The target is adenosylmethionine decarboxylase from Candidatus Poseidoniales, an enzyme of polyamine biosynthesis; the chain used here may be just one domain of it.

Target sequence: MANAHGVHILADYTGFFPKLDNTGEWILSLMEQVIDESTANRVHSHIEEFDGTSSPPGFAAVVLLDESHLTAHCYSEKGWLSIDCFTCGSTNPGAIIDAMHSAIQDASPGIKLEKRKTEARFTNG

Starting design, a 64-residue minibinder: SSMEDFLDFNIAAVEAMMEDLREAIAEYEGDPEMAEEVAFHRSHLAFYESLREWLRELRDQARQ

Folding the sequences together gives this model.
Amino acid sequence: MANAHGVHILADYTGFFPKLDNTGEWILSLMEQVIDESTANRVHSHIEEFDGTSSPPGFAAVVLLDESHLTAHCYSEKGWLSIDCFTCGSTNPGAIIDAMHSAIQDASPGIKLEKRKTEARFTNG
Amino acid sequence: SSMEDFLDFNIAAVEAMMEDLREAIAEYEGDPEMAEEVAFHRSHLAFYESLREWLRELRDQARQ
Repeated sequence: MANAHGVHILADYTGFFPKLDNTGEWILSLMEQVIDESTANRVHSHIEEFDGTSSPPGFAAVVLLDESHLTAHCYSEKGWLSIDCFTCGSTNPGAIIDAMHSAIQDASPGIKLEKRKTEARFTNG
Repeated sequence: SSMEDFLDFNIAAVEAMMEDLREAIAEYEGDPEMAEEVAFHRSHLAFYESLREWLRELRDQARQ
């Protein structure tokens, strides 16, 4: 089998209650750091904070790379965190997700990984 | 055109994630005990829909 052109990993967590002043900012910074240590070329970073007025409190964040992305979605009062990574070529999204997992667990020791799914993909556009 | 190819690839990847979220929603949407989790997945899907549209706008600009 030739190398896959794309690999998709998602991971869903409960119990995400880190003792941090600004969890969304912390998560985005972590995402950027993990990506910078695995690849060099961020294209875009973005976070939307949910302040609780039109949705439950939380955030949604994305870091885009050339032909890849990493996202995080969280409802802070529920302690729900979902992260998704899709990469192509030789980049290993497992390493990215593992690095995210280690940092998240250190920040929120009671976190529980409810689901992790890996799928190899060929994308033709 | 290589910028268009990269944007096409990223759009396809986002669409794959959206499909995974639709499957998660469909799996649980008939279960009232899972209503909050379904709502979380719908919020997540809406974020990806916005990202997809933003990527499409970038692709349209790259064609200029």

The site is mostly a face of β-strands. On the target, it runs from an aromatic patch (H73, Y75, W80) across small and aliphatic residues (A60, V62, L64) to an acidic loop (D66, E67). The binder lays two helices over it. All structures and binding changes here are computational predictions, not observations.

## Variant 1

The first mutation is F40L. Binder F40, on helix 2, sits among target H73, C74, Y75, W80 and S82. The predicted outcome for binding is a decline. No reliable bound arrangement emerges, so new contacts cannot be read. Leucine is smaller and has no ring, and probably fills this aromatic patch poorly. The starting design remains the running best.

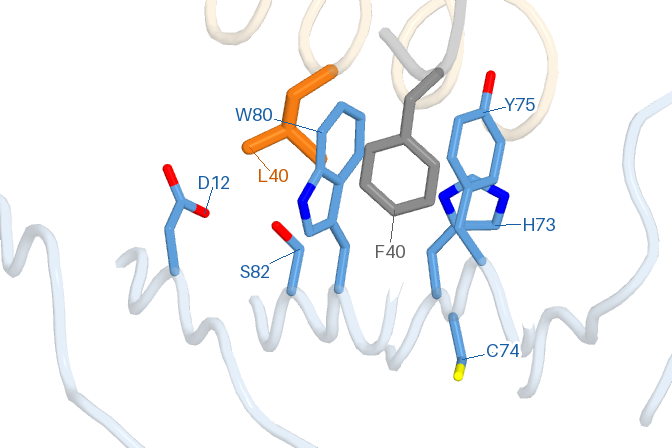
F40L near target H73, Y75 and W80, with the old side chain gray, the new one orange and target residues blue. The close-ups each come from a single predicted structure, whose polar contacts are dashed; some don't hold up in repeat predictions, and the text doesn't count them.

## Variant 2

H44E+F47S+Y48L alters the middle of helix 2. Binder H44 touches target H73, binder F47 covers target A60, A61, V62 and H73, and binder Y48 hydrogen-bonds to target T71 and D84. The combination is predicted to be unfavorable for binding. The binder cannot be placed with confidence. Losing three rings and a hydroxyl may strip too much from the interface, though no single mutation can be blamed. None is kept.

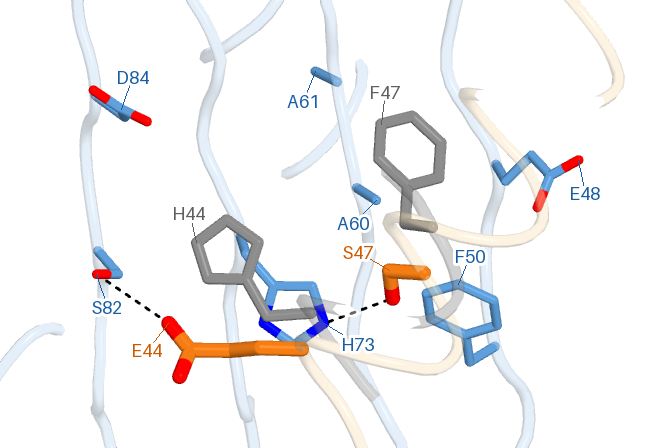
F47S and H44E near target A60, A61 and H73.

## Variant 3

Next is F9R+N10S+F47R. Binder F9 rests against target C88, binder N10 only grazes target L65 to S68, and binder F47 lies over the strand around target A61. Predicted target engagement is comparable to the running best.

The binder shifts position. Its R9 meets target F86 and C88, its S10 hydrogen-bonds to target H69, and its R47 reaches target F50, H73 and Y75 while hydrogen-bonding to S55 and nearby backbone. Binder E36 and E37 lose target W80, so gains and losses may cancel. The running best stands.

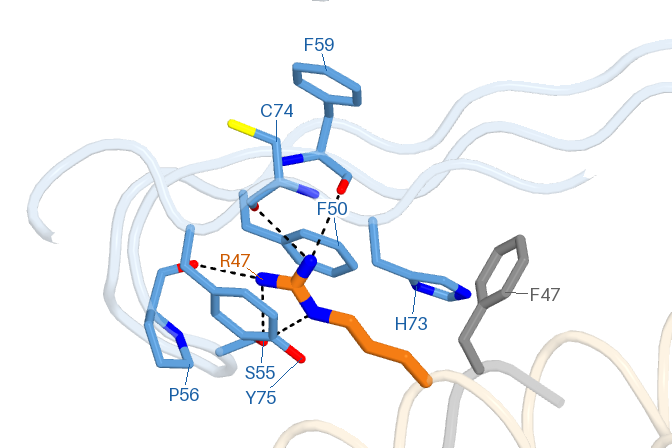
F47R near target F50, S55, H73 and Y75.

## Variant 4

M17H+S43L+Y48S spans both helices. Binder M17 contacts target H8 and D84, binder S43 contacts target Y75, and binder Y48 bonds to target T71 and D84. With these included, the binder is expected to underperform the running best. The modelled complex is too uncertain to interpret. Serine is probably too short to replace the tyrosine's bonds, but the other mutations could also matter. The variant is dropped.

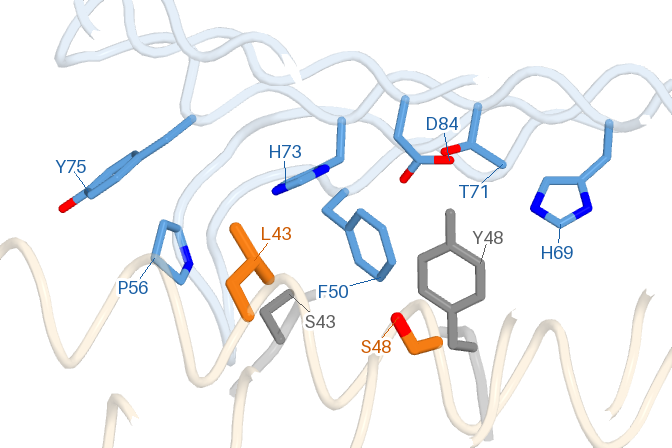
S43L and Y48S near target T71, Y75 and D84.

## Variant 5

In M17Q+D20A+F40L, the binder residues replaced are M17, beside target H8 and D84, D20, hydrogen-bonded to target H8, and F40, in the aromatic patch. With these applied, predicted binding is reduced. Again no dependable placement is found. F40L does this by itself, so little is learned about the helix 1 mutations. Nothing carries forward.

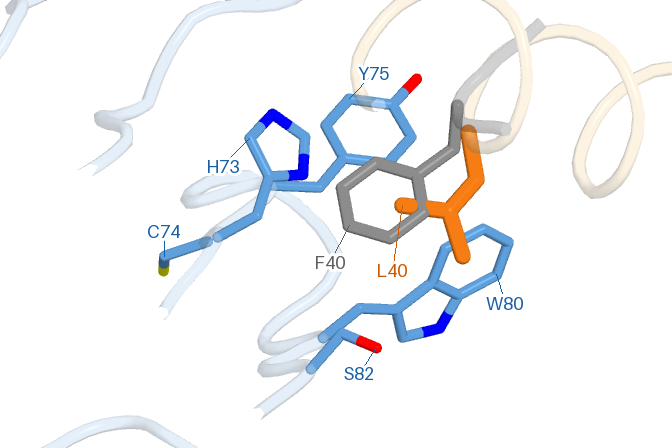
F40L near target H73, C74, Y75, W80 and S82.

## Variant 6

F40W replaces the binder phenylalanine that lies among target H73, Y75 and W80. The computed outcome for binding is an improvement. Binder W40 keeps those neighbors and target S82, while binder A39 now reaches target P56 and binder L55 reaches target L64. The broader indole ring likely covers the patch more fully, consistent with the decline for leucine. This becomes the running best.

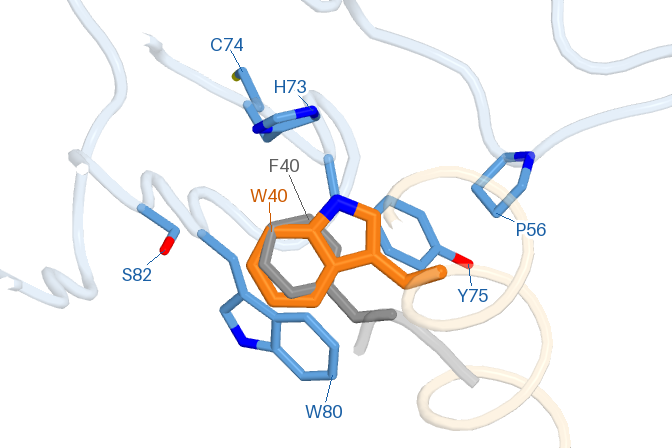
F40W near target H73, Y75, W80 and S82.

## Variant 7

E37Q removes the charge from binder E37, which leans on target W80. The mutation is predicted to be neutral for binding. Glutamine makes the same contact, suggesting that the side chain's shape matters more here than its charge. E37 stays.

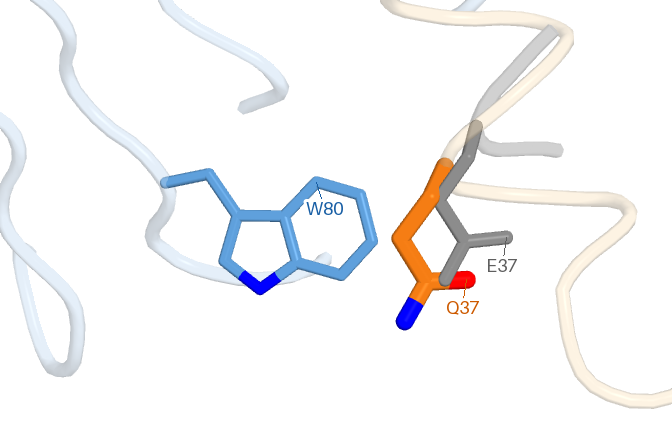
E37Q beside target W80.

## Variant 8

M3R+N10Q changes helix 1. In the running best, binder M3 touches target D66, while binder N10 hydrogen-bonds to target H69 and the S68 backbone and contacts F86. Predicted engagement is improved relative to the running best.

Binder R3 forms a salt bridge with target D66. Binder Q10 keeps the H69 bond and now bonds to the backbone of target L65, D66 and H69. A positive charge suits this acidic loop, and the longer amide plausibly reaches its backbone more easily, though the two effects are not separated. Both mutations carry forward.

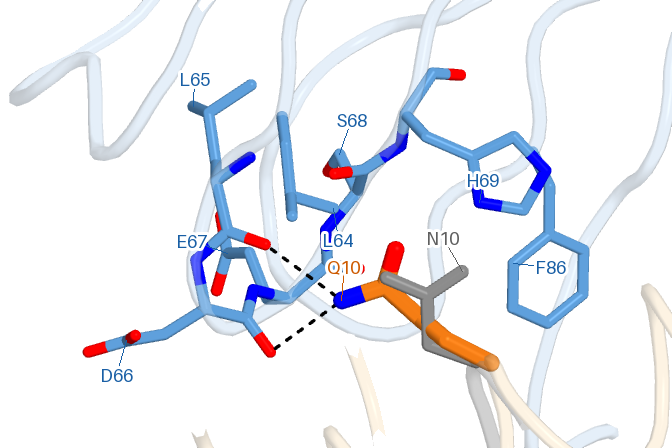
N10Q near target L65, D66, S68, H69 and F86.

## Variant 9

E36D+H44A+F47L shortens three side chains on helix 2. Binder E36 forms a salt bridge with target K78, binder H44 touches target H73, and binder F47 spans target E48, A60 to V62, and H73. With this set, the binder is expected to outbind the running best.

Binder D36 keeps the salt bridge and adds target W80, binder A44 scarcely reaches target H73, and binder L47 settles on target A60, V62 and T71. The binder backbone at A39 and W40 gains hydrogen bonds to target Y75. Less bulk may let the helix seat more closely. All three are kept, with the credit shared.

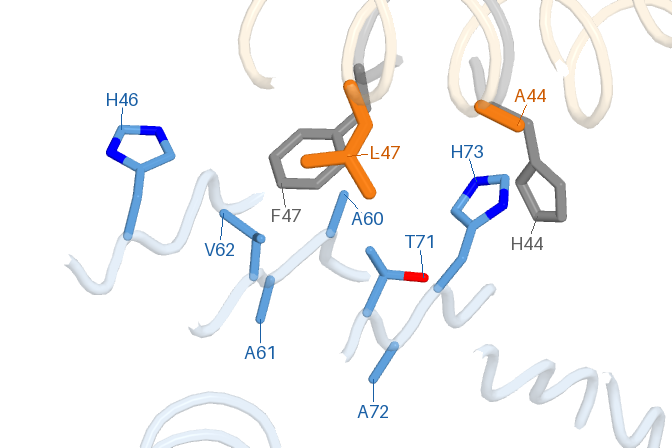
F47L and H44A near target A60, V62, T71 and H73.

## Variant 10

In D8S+S50Y+W54V, binder D8 and S50 have no lasting target contact, whereas binder W54 lies against target H44, H46 and V62. With these applied, modelled binding is enhanced.

Binder Y50 hydrogen-bonds to target H44 and rests on H46, binder V54 retains only target H44, and binder S8 still makes no stable contact. The tyrosine may take over the histidine pair from the tryptophan one turn away, adding a polar bond. The set becomes the running best.

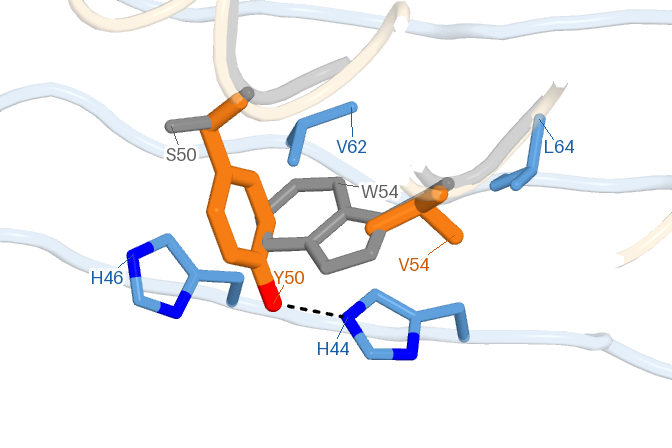
W54V and S50Y near target H44, H46 and V62.

## Variant 11

L47Q+L51A changes two binder leucines: L47 covers target A60 to V62 and T71, and L51 covers target V62, L64 and H69. The predicted outcome for binding is a large decline. Binder Q47 bonds to the target A61 backbone but loses V62 and T71, and binder A51 hardly reaches target V62 or L64. The backbone bonds to target Y75 also disappear. One new polar bond probably cannot repay the lost hydrophobic cover. Both leucines stay.

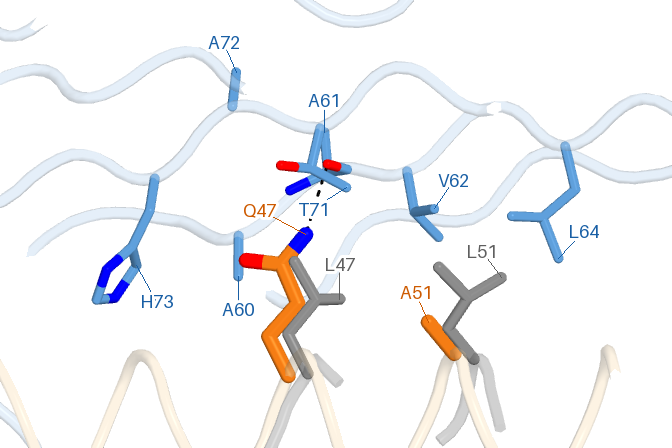
L47Q and L51A near target A60, A61, V62 and L64.

## Variant 12

Next is F9M+S43A+L55F. Binder F9 touches target C88, binder S43 hydrogen-bonds to target H73 and Y75 beside F50, and binder L55 touches target L64. The set is predicted to be strongly unfavorable for binding.

Binder M9 adds target F122 and binder F55 adds target H69, but binder A43 cannot make the serine's bonds, and the backbone bonds to target Y75 go too. The missing hydroxyl is a plausible cause, although crowding by F55 is not excluded. The variant is discarded.

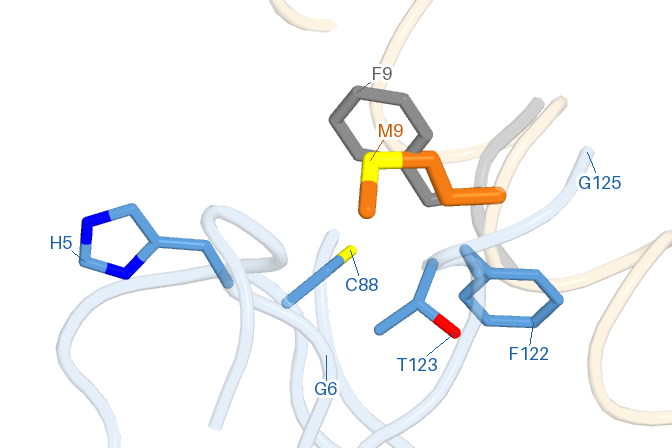
F9M near target C88 and F122.

## Variant 13

In V14I+A39L+Y48F, binder V14 only brushes target H69, binder A39 sits against target Y75 and bonds to it through the backbone, and binder Y48 hydrogen-bonds to target D84. Predicted engagement is sharply reduced relative to the running best.

Binder I14 gains contact with target H69, but binder L39 trades target Y75 for P56, and binder F48 lacks the hydroxyl that bonds to target D84. Binder W40 and S43 also lose their bonds to target Y75. Extra bulk at 39 and the lost hydroxyl may both contribute. None is kept.

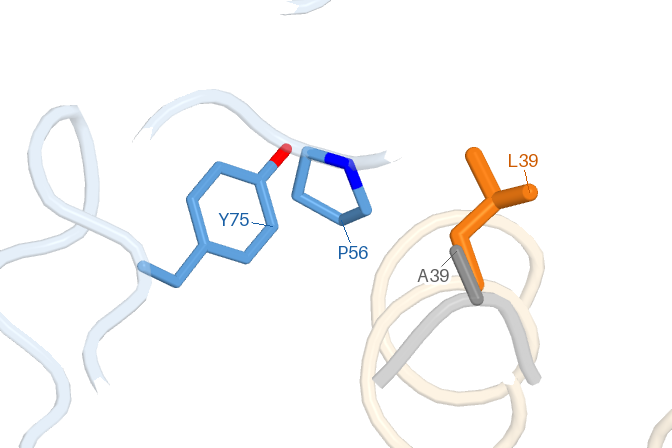
A39L near target P56 and Y75.

## Variant 14

F9K puts a charge in place of binder F9, which touches target C88. With it, the binder is expected to track the running best closely. Lysine keeps that contact, presumably through its aliphatic stem, so a ring seems unnecessary here. F9 stays.

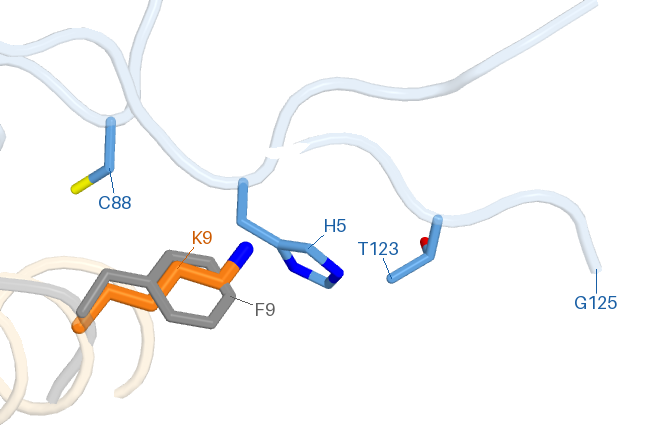
F9K near target H5 and C88.

## Variant 15

F6H+L51H replaces binder F6, against target E67, C88 and G89, and binder L51, against target V62, L64 and H69. With both applied, predicted binding is greatly reduced. Binder H6 loses target G89, while binder H51 keeps all the leucine's neighbors. The contacts explain little, though burying polar imidazoles may be costly. The running best is unchanged.

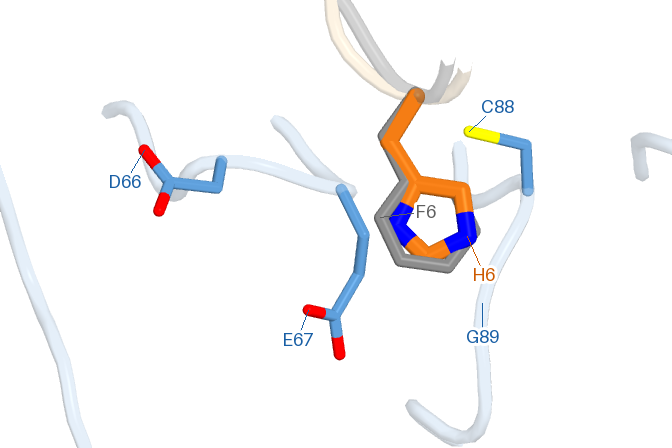
F6H near target E67, C88 and G89.

## Variant 16

R3M+W40F+Y50S restores three starting residues. Binder R3 pairs with target D66, binder W40 fills the aromatic patch, and binder Y50 engages target H44 and H46. The computed outcome for binding is a steep decline. Binder M3 forms no salt bridge, binder F40 loses target L81 and the backbone bond to Y75, and binder S50 has no lasting contact. Weakening three separate areas likely adds up. The variant is dropped.

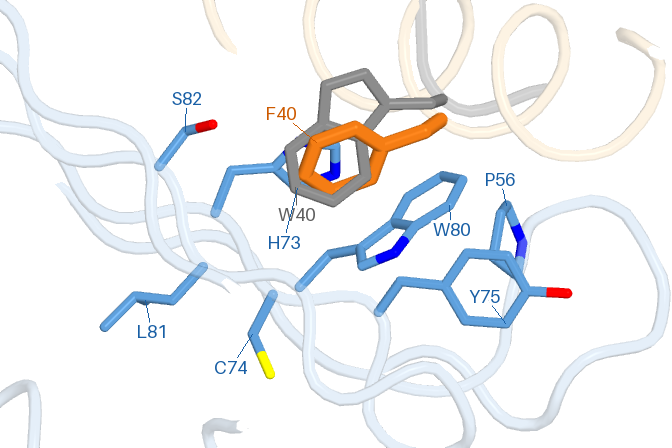
W40F near target H73, Y75, W80 and L81.

## The final design

Variant 10 is the overall best, carrying M3R+D8S+N10Q+E36D+F40W+H44A+F47L+S50Y+W54V. It is predicted to bind far better than the starting design, with a confidently modelled interface.

Final sequence: SSREDFLSFQIAAVEAMMEDLREAIAEYEGDPEMADEVAWHRSALALYEYLREVLRELRDQARQ

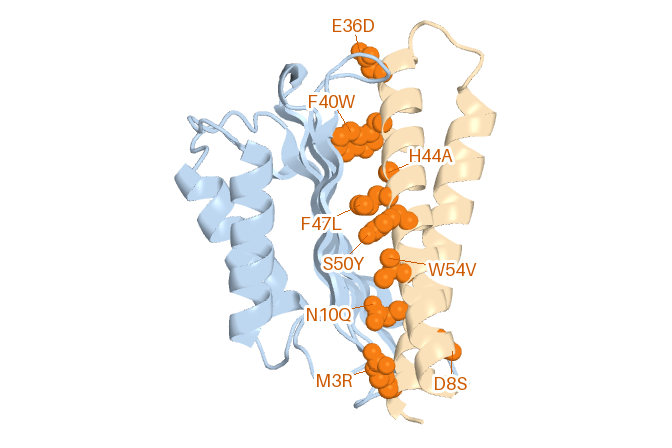
The final complex, with the target pale blue, the binder pale orange and side chains that differ from the start as orange spheres.

## What this target wants

The predictions favor a large aromatic at binder position 40, against target H73, Y75 and W80. Tryptophan there is the only gain traced to a single mutation. Around it, they favor small residues at binder 39 and 44, serine at 43 for bonding to target H73 and Y75, and an acid at 36 facing target K78.

Mostly on the evidence of combined mutations, they also favor binder leucines at 47 and 51 over target V62 and L64, and tyrosines at 48 and 50 for target D84 and H44. On helix 1, the preferred binder residues are arginine at 3 and glutamine at 10 for the target's acidic loop, with phenylalanine at 6. Binder positions 9 and 37 appear tolerant.

The predictions argue against shrinking binder position 40, adding bulk at 39, removing the hydroxyls at 43 and 48, or making 51 small or polar.